# A nanobody against the carrier domain of the Lecanicillium peptide synthetase VlmS

The surface covered by the binder spans two stretches of the target, the carrier domain of the nonribosomal peptide synthetase VlmS from Lecanicillium sp. One is a helix end and the loop that leaves it; the other is a glycine-containing loop with its flanking helices. The binder is a 119-residue nanobody (VHH), numbered sequentially along its chain.

Target sequence: SSMSTVEQELRQIWSKVLDVPLRSVTYSANFFSLGGDSITAMQVVSACRARGIIVTVRKVLDCQTIPQLALAAESQA

Starting nanobody sequence: QVQLVESGGGLVQAGGTLKLSCAASGSISSLHRVAWYRQAPGKQRELVASINRNGIINYADSVKGRFTISKDNAENTLYLRMNSLKPEDTAVYYCKATRFSGLVRIDYWGQGTQVTVSS

Backbone model:
């Protein structure tokens, strides 16, 4: 797979948080189209933190695909 | 608290149809999401279908086009209509509901109903 470790972890987090099949969380899948909202965005942030991935709620809401969110997560200090 | 009771399972021949029901004993209008999961012997429980309060529906690839999830808020009931059943669909099917209390996620599970598909 060419998918990064962070991208793989984010796909798993979205699948669990949103109750969607992992295979549905593709590179082009949109967080809101999968059923994401502000509440589930906060759950994503919490699940990410548990895995050492730091993102804000704003980043989850603004970075609406896995690659976009992974890039934002990698730029955090 | 929400209690969930599944019904409608049974034995059916391949190619057949079943309709599962999940009756909720609490307010369903406060639920963020409802879903059907299934677990075959020796396998992990897997998502079959989900529908959130905004009407966004997701299906597992293995059931897409064959199964339909729906809900009836007036009857507090979640449904799964299963067409073109295959032996691979044999599993215990569980109803799941998710509610949030603030940021705390609360999941409710039914006891499950057996679906057996014979060849």
């Amino acid at each position: 797979s060419s998918m990064s470790t962070v991208e793989q972890e984010l796909r798993q987090i979205w699948s669990k948080v949103l109750d969607v099949p992992l295979r549905s969380v593709t590179y082009s899948a949109n967080f809101f189209s999968l059923g994401g909202d502000s509440i589930t965005a906060m759950q994503v942030v919490s699940a990410c933190r548990a895995r050492g991935i730091i993102v804000t709620v704003r980043k989850v809401l603004d970075c609406q695909t896995i690659p976009q969110l992974a890039l934002a997560a990698e730029s955090q200090a | 608290q929400v209690q969930l009771v599944e019904s409608g399972g049974g034995l059916v021949q391949a190619g057949g149809t079943l309709k599962l029901s999940c009756a909720a004993s609490g307010s369903i209008s406060s639920l963020h999401r409802v879903a059907w999961y299934r677990q075959a012997p020796g396998k992990q429980r897997e998502l079959v279908a989900s529908i959130n309060r905004n009407g966004i529906i997701n299906y597992a690839d293995s059931v897409k086009g064959r199964f339909t999830i729906s809900k009836d808020n007036a009857e507090n009931t979640l449904y799964l209509r299963m067409n073109s059943l295959k032996p691979e669909d044999t599993a215990v099917y569980y109803c799941k509901a998710t509610r949030f209390s603030g940021l705390v996620r609360i999941d409710y599970w039914g006891q499950g109903t057996q679906v057996t598909v014979s060849s």

All structures and outcomes here are computational predictions, and none has been confirmed by experiment. Each trial makes one or more substitutions in the template, the best design up to that point, and is compared with it.

## The surroundings of target Asp19

Trial 1 puts methionine in place of binder Arg33, in CDR1, and predicted binding is essentially unchanged. The arginine forms a salt bridge with target Asp19 and hydrogen bonds to the backbone of Val17 and Leu18. Methionine keeps only the packing against Leu18 and Asp19, while binder His32 gains contact with target Thr40. The arginine's polar contacts apparently bring little net benefit, and it stays in the template.

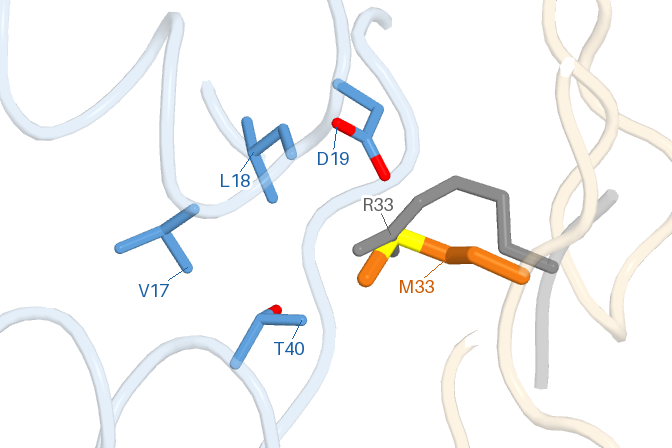
Methionine in place of Arg33 near target Val17, Leu18 and Asp19, with the old side chain gray, the new one orange and target residues blue. Each close-up shows one of several predicted models, with close polar atoms joined by dashes; some don't hold up in repeat predictions, and the text doesn't count them.

Trial 2 combines leucine in place of Thr98 with tyrosine in place of Arg105, both in CDR3, and gives a far poorer predicted binder. In the template, Thr98 only grazes target Asp19, whereas Arg105 pairs with its charge and hydrogen bonds to the backbone of Lys16 and Val17. The variant cannot be placed reliably on the target. Losing the positive charge may matter, but the two substitutions cannot be separated.

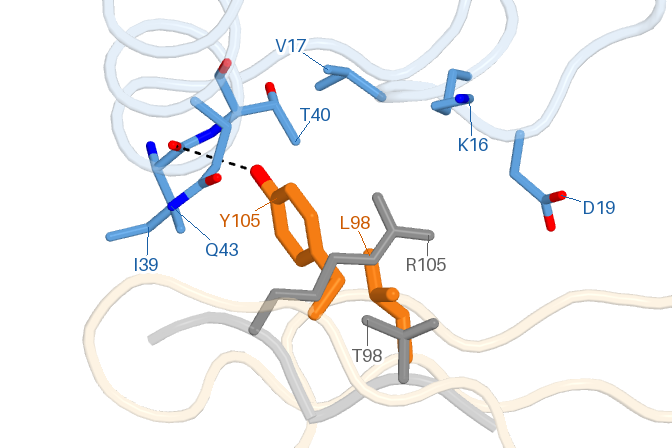
Tyrosine in place of Arg105 and leucine in place of Thr98, with target Lys16, Val17 and Asp19.

Trial 3 introduces leucine in place of Asn58, isoleucine in place of Thr98 and tyrosine in place of Phe100, a set favored by the calculation. Leu58, in CDR2, gives up the asparagine's contact with target Val20 and hydrogen bond to the Leu34 backbone, and packs against Leu34 instead. Ile98 now rests against Asp19, and Tyr100 covers target Ile39 and Gln43 as phenylalanine does. Binder Arg53 also reaches target Asp37 and Ile39, while Arg33 shifts from Val17 and Leu18 toward the Asp19 backbone. Better packing may explain the gain, though no single substitution can be credited. All three enter the template.

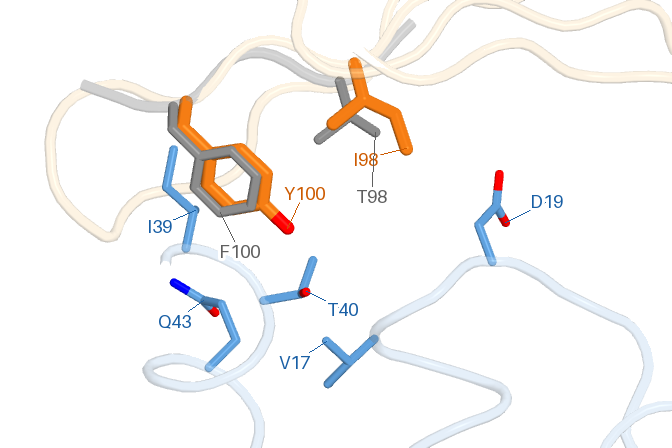
Tyrosine in place of Phe100 and isoleucine in place of Thr98, with target Asp19, Ile39 and Gln43.

In trial 4, lysine in place of Arg33 is predicted to strengthen binding. The arginine packs against target Asp19, forms a salt bridge with it and bonds to its backbone. Lysine instead hydrogen bonds to the backbone of both Leu18 and Asp19, and binder Arg53 loses its target contacts. The compact amino group may fit these backbone oxygens better, and, as with methionine, the salt bridge seems dispensable here. Lys33 is carried forward.

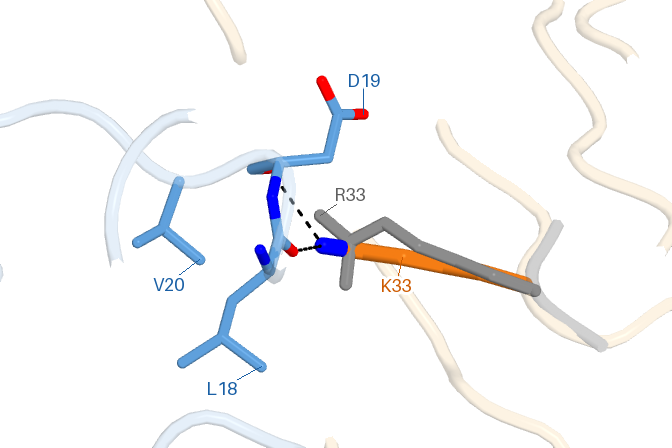
Lysine in place of Arg33, with target Leu18, Asp19 and Val20.

## The CDR2 edge and the CDR3 contacts

Valine in place of binder Ile56, in trial 5, is expected neither to help nor to hurt. Both side chains lie against target Gly35, which has no side chain and exposes its backbone to close packing. The extra carbon of isoleucine seems to add little, and the template is unchanged.

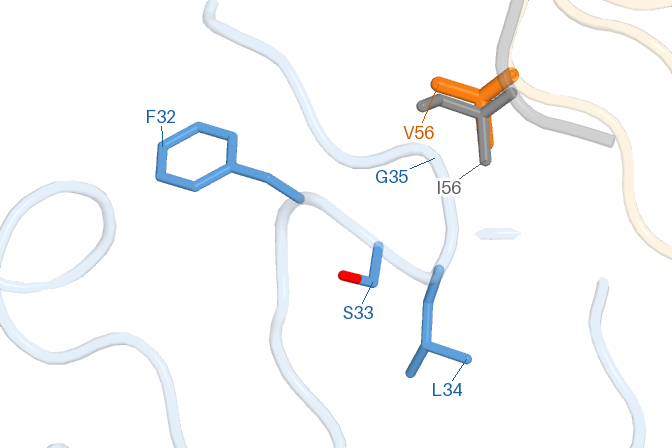
Valine in place of Ile56, with target Phe32, Ser33, Leu34 and Gly35.

Trial 6 tests valine in place of Asn52, leucine in place of Ile98 and serine in place of Tyr100, and is strongly disfavored by the calculation. Val52 touches target Gly35 but cannot reproduce the asparagine's hydrogen bond to its backbone. Leu98 loses hold of Asp19, and Ser100 offers a hydrogen bond to Gln43 where the ring covered both Ile39 and Gln43. Binder Arg105 also loses its salt bridge. New hydrogen bonds from binder Asn54 and Gly102 apparently fail to offset these scattered losses.

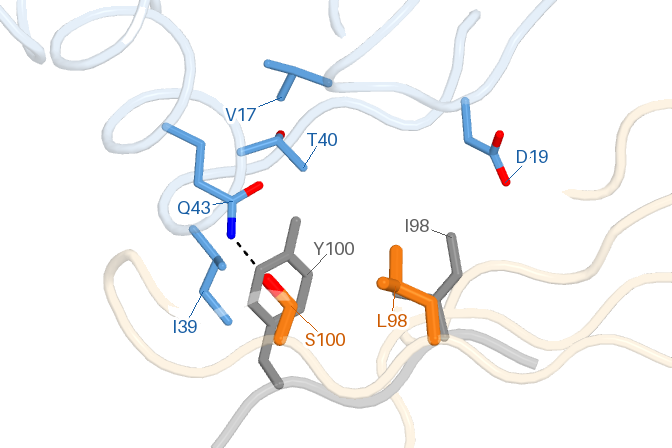
Serine in place of Tyr100 and leucine in place of Ile98, with target Asp19, Ile39 and Gln43.

Trial 7 has only lysine in place of Arg105, which is predicted to weaken binding greatly. Lysine preserves the salt bridge with target Asp19 and the hydrogen bond to the Lys16 backbone, but not the one to Val17. Binder Tyr100 gains a hydrogen bond to Gln43. Charge alone thus appears insufficient: the broad guanidinium group of arginine probably spans the helix end and the carboxylate in a way that one amino group cannot.

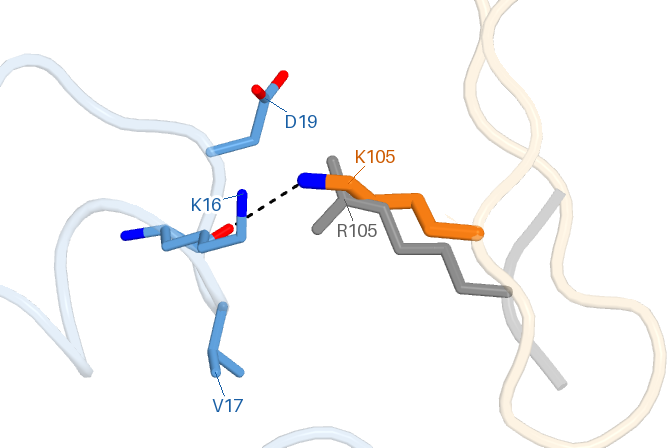
Lysine in place of Arg105, with target Lys16, Val17 and Asp19.

With alanine in place of Ile56, lysine in place of Ile98 and phenylalanine in place of Tyr100, trial 8 is a much poorer predicted binder. Ala56 only skims the target around Gly35. Lys98 makes glancing contact with Val17, Leu18 and Asp19 and forms no salt bridge, while Phe100 keeps the ring's packing. Binder Tyr37 loses its hydrogen bond to Asp19, and Arg105 its bond to Val17. An added cation may disturb a site already served by binder Lys33, Lys96 and Arg105, although its effect is not isolated.

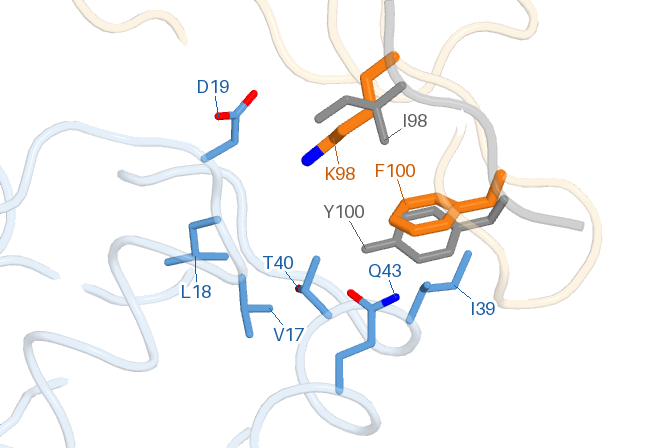
Phenylalanine in place of Tyr100 and lysine in place of Ile98, with target Val17, Leu18, Asp19, Ile39 and Gln43.

## Target Ile39, Gln43 and the Gly35 loop

In trial 9, histidine in place of binder Tyr100 is expected to hurt. The smaller, more polar ring still meets target Ile39 but no longer packs against Gln43, and binder His32 loses its hydrogen bond to Asp37. A larger ring plausibly covers this helix face better.

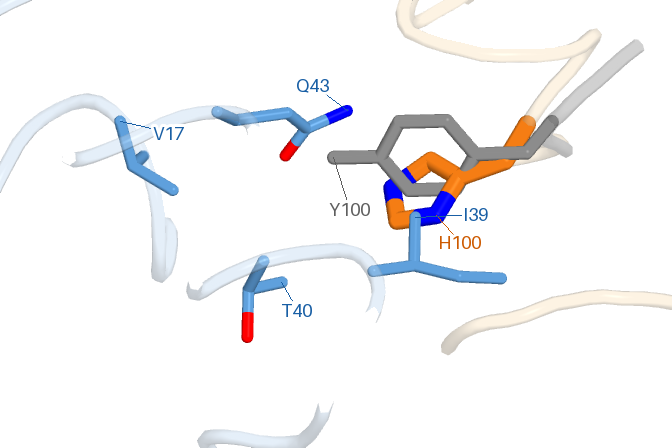
Histidine in place of Tyr100, with target Ile39, Thr40 and Gln43.

Trial 10 brings tyrosine in place of Asn52, valine in place of Ile56 and phenylalanine in place of Tyr100, and the calculation disfavors it heavily. Tyr52 trades the hydrogen bond to target Gly35 for packing there and bonds to the backbone of Leu18 and Asp19. Val56 extends its contact to Ser33, and Phe100 to Thr40. However, binder Lys33 loses its bond to Leu18 while gaining a salt bridge to Asp19, and His32 and Leu58 lose their partners. Since Val56 alone is neutral, intrusion of Tyr52 into the lysine's site is a plausible but unproven cause.

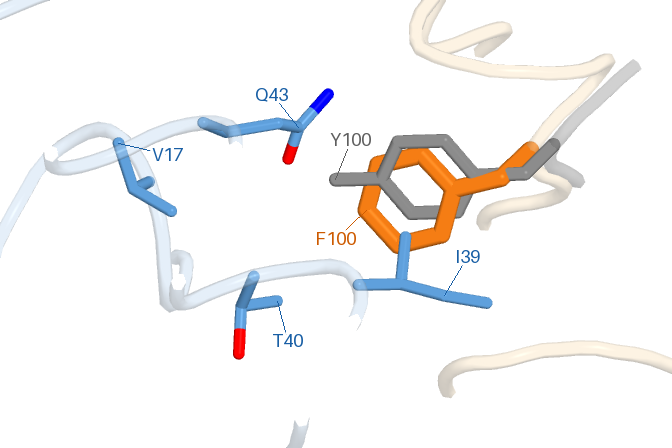
Phenylalanine in place of Tyr100, with target Ile39, Thr40 and Gln43.

Tryptophan in place of Ile56 and tyrosine in place of Ile98, paired in trial 11, are predicted to weaken binding severely. The template's isoleucines sit against target Gly35 and Asp19, respectively, whereas the variant yields no trustworthy arrangement of the complex. Either ring may be too bulky for its site.

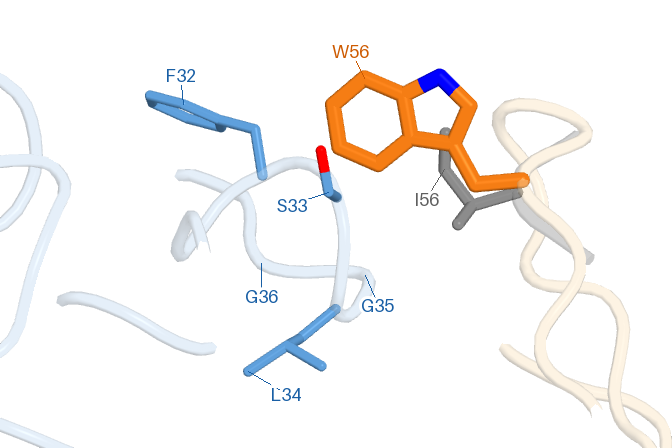
Tryptophan in place of Ile56, with target Phe32, Ser33, Leu34 and Gly35.

## Binder position 98 beside target Asp19

Trial 12, with serine in place of Ile98, produces a far poorer predicted binder. The short, polar side chain makes no consistent contact with the target, and no other contact changes. This suggests that the packing of isoleucine against target Asp19 matters, perhaps by shielding the surrounding polar bonds from water.

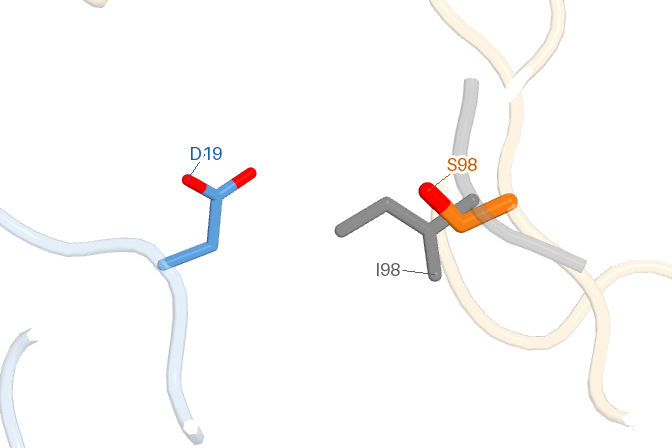
Serine in place of Ile98, with target Asp19.

In trial 13, leucine in place of Ile98 is expected to hurt substantially. Leucine still packs against target Asp19, and binder Tyr100 gains contact with Thr40, but Arg105 loses its hydrogen bond to the Val17 backbone, as also happens in trials 7 and 8. Because leucine and isoleucine are isomers, shape is the likely distinction. Branching close to the backbone may help isoleucine support the neighboring arginine.

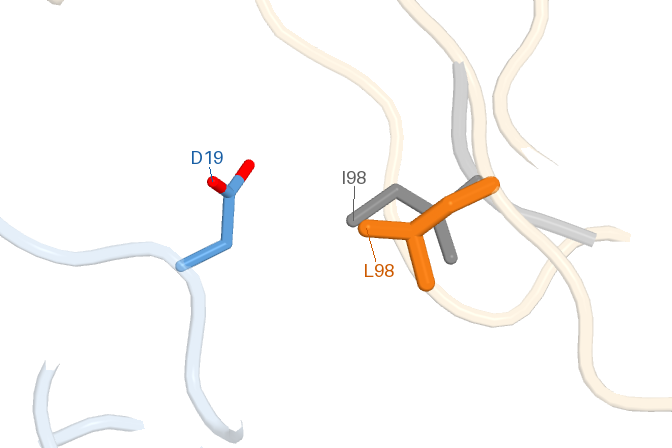
Leucine in place of Ile98, with target Asp19.

## The rim of the interface

Leucine in place of binder Tyr100, in trial 14, is disfavored by the calculation. It packs against target Ile39 and Gln43 as tyrosine does, and binder His32 and Asn54 gain contacts with Thr40 and Asp37, respectively. The backbone of binder Leu103, however, loses its hydrogen bond to Gln43, leaving only packing. Taken with histidine, this suggests that a broad, flat ring holds this part of CDR3 best.

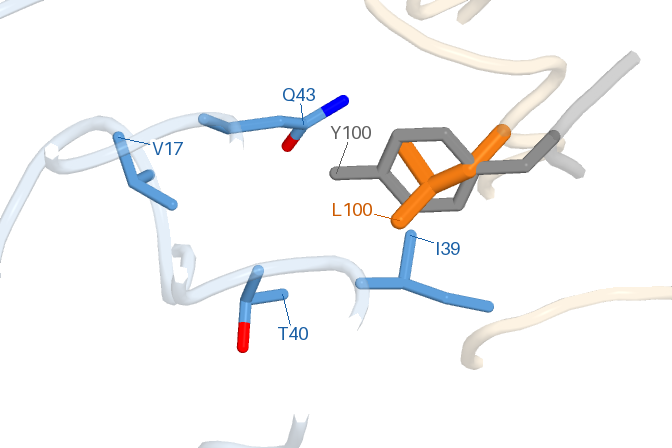
Leucine in place of Tyr100, with target Ile39, Thr40 and Gln43.

Trial 15 pairs phenylalanine in place of Leu31 with methionine in place of Ile56 and is predicted to weaken binding sharply. Neither residue at binder position 31 makes lasting target contact. Met56 leaves target Gly35 and only brushes Phe32 and Ser33. The lost packing may contribute, but an indirect effect of Phe31 on CDR1 cannot be excluded.

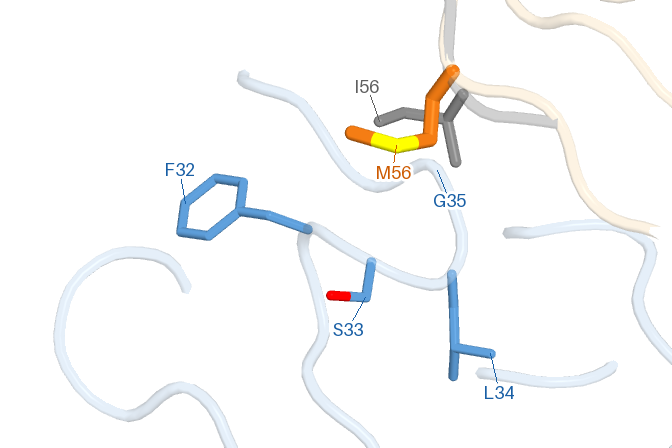
Methionine in place of Ile56, with target Phe32, Ser33, Leu34 and Gly35.

Trial 16 uses isoleucine in place of Arg53 and tyrosine in place of Ile106, giving a better predicted binder. Neither original residue holds a stable target contact in the template. Ile53 lightly touches target Asp37, Tyr106 remains out of contact, and binder Asn54 gains a hydrogen bond to Asp37. These modest changes do not fully explain the gain or assign it to either substitution. Both are retained.

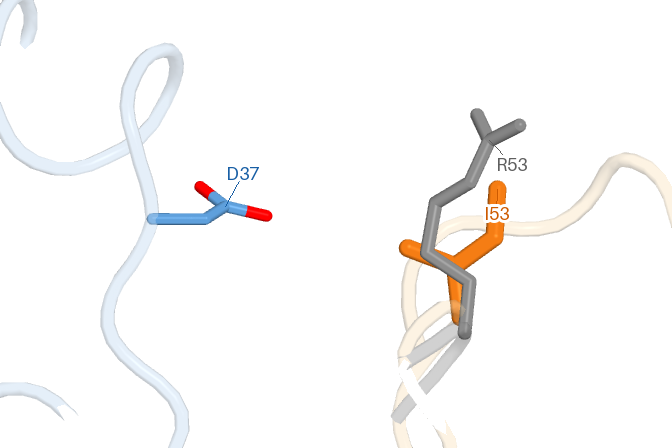
Isoleucine in place of Arg53, with target Asp37.

## The interface as a whole

The best design overall is that of trial 16, which differs from the start at Lys33, Ile53, Leu58, Ile98, Tyr100 and Tyr106. It is a far better predicted binder than the starting nanobody, and its interface is modelled with confidence.

Final nanobody sequence: QVQLVESGGGLVQAGGTLKLSCAASGSISSLHKVAWYRQAPGKQRELVASININGIILYADSVKGRFTISKDNAENTLYLRMNSLKPEDTAVYYCKAIRYSGLVRYDYWGQGTQVTVSS

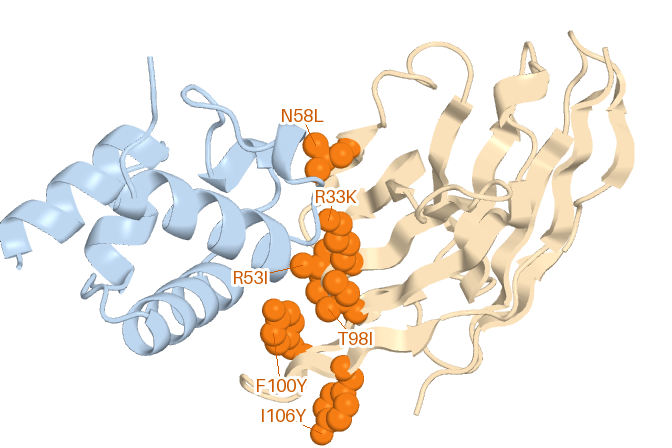
The final complex, with the target pale blue, the binder pale orange and side chains that differ from the start as orange spheres.

The predictions favor a binder organized around target Asp19 and the exposed backbone just before it. Binder Tyr37 hydrogen bonds to the aspartate, Lys96 and Arg105 pair with its charge, and Ile98 packs against it. The two basic residues are not interchangeable: lysine is preferred at 33, against the backbone of Leu18 and Asp19, and arginine at 105, against that of Lys16 and Val17. Position 98 favors isoleucine over both serine and leucine.

On the second stretch, the calculation prefers tyrosine at binder position 100 to histidine or leucine for covering target Ile39 and Gln43, with Leu103 alongside on Met42 and Gln43. Isoleucine or valine at 56 suits target Gly35, and binder Leu58 rests on Leu34. Hydrogen bonds from binder Asn52 to Gly35, and from His32 and Asn54 to Asp37, complete this side, though these residues are not tested singly.

The predictions argue against replacing binder Arg105, reshaping Ile98 or giving up the large ring at 100. Bulky residues at 52 and 56 also warrant caution, although they are disfavored only in combination with other substitutions.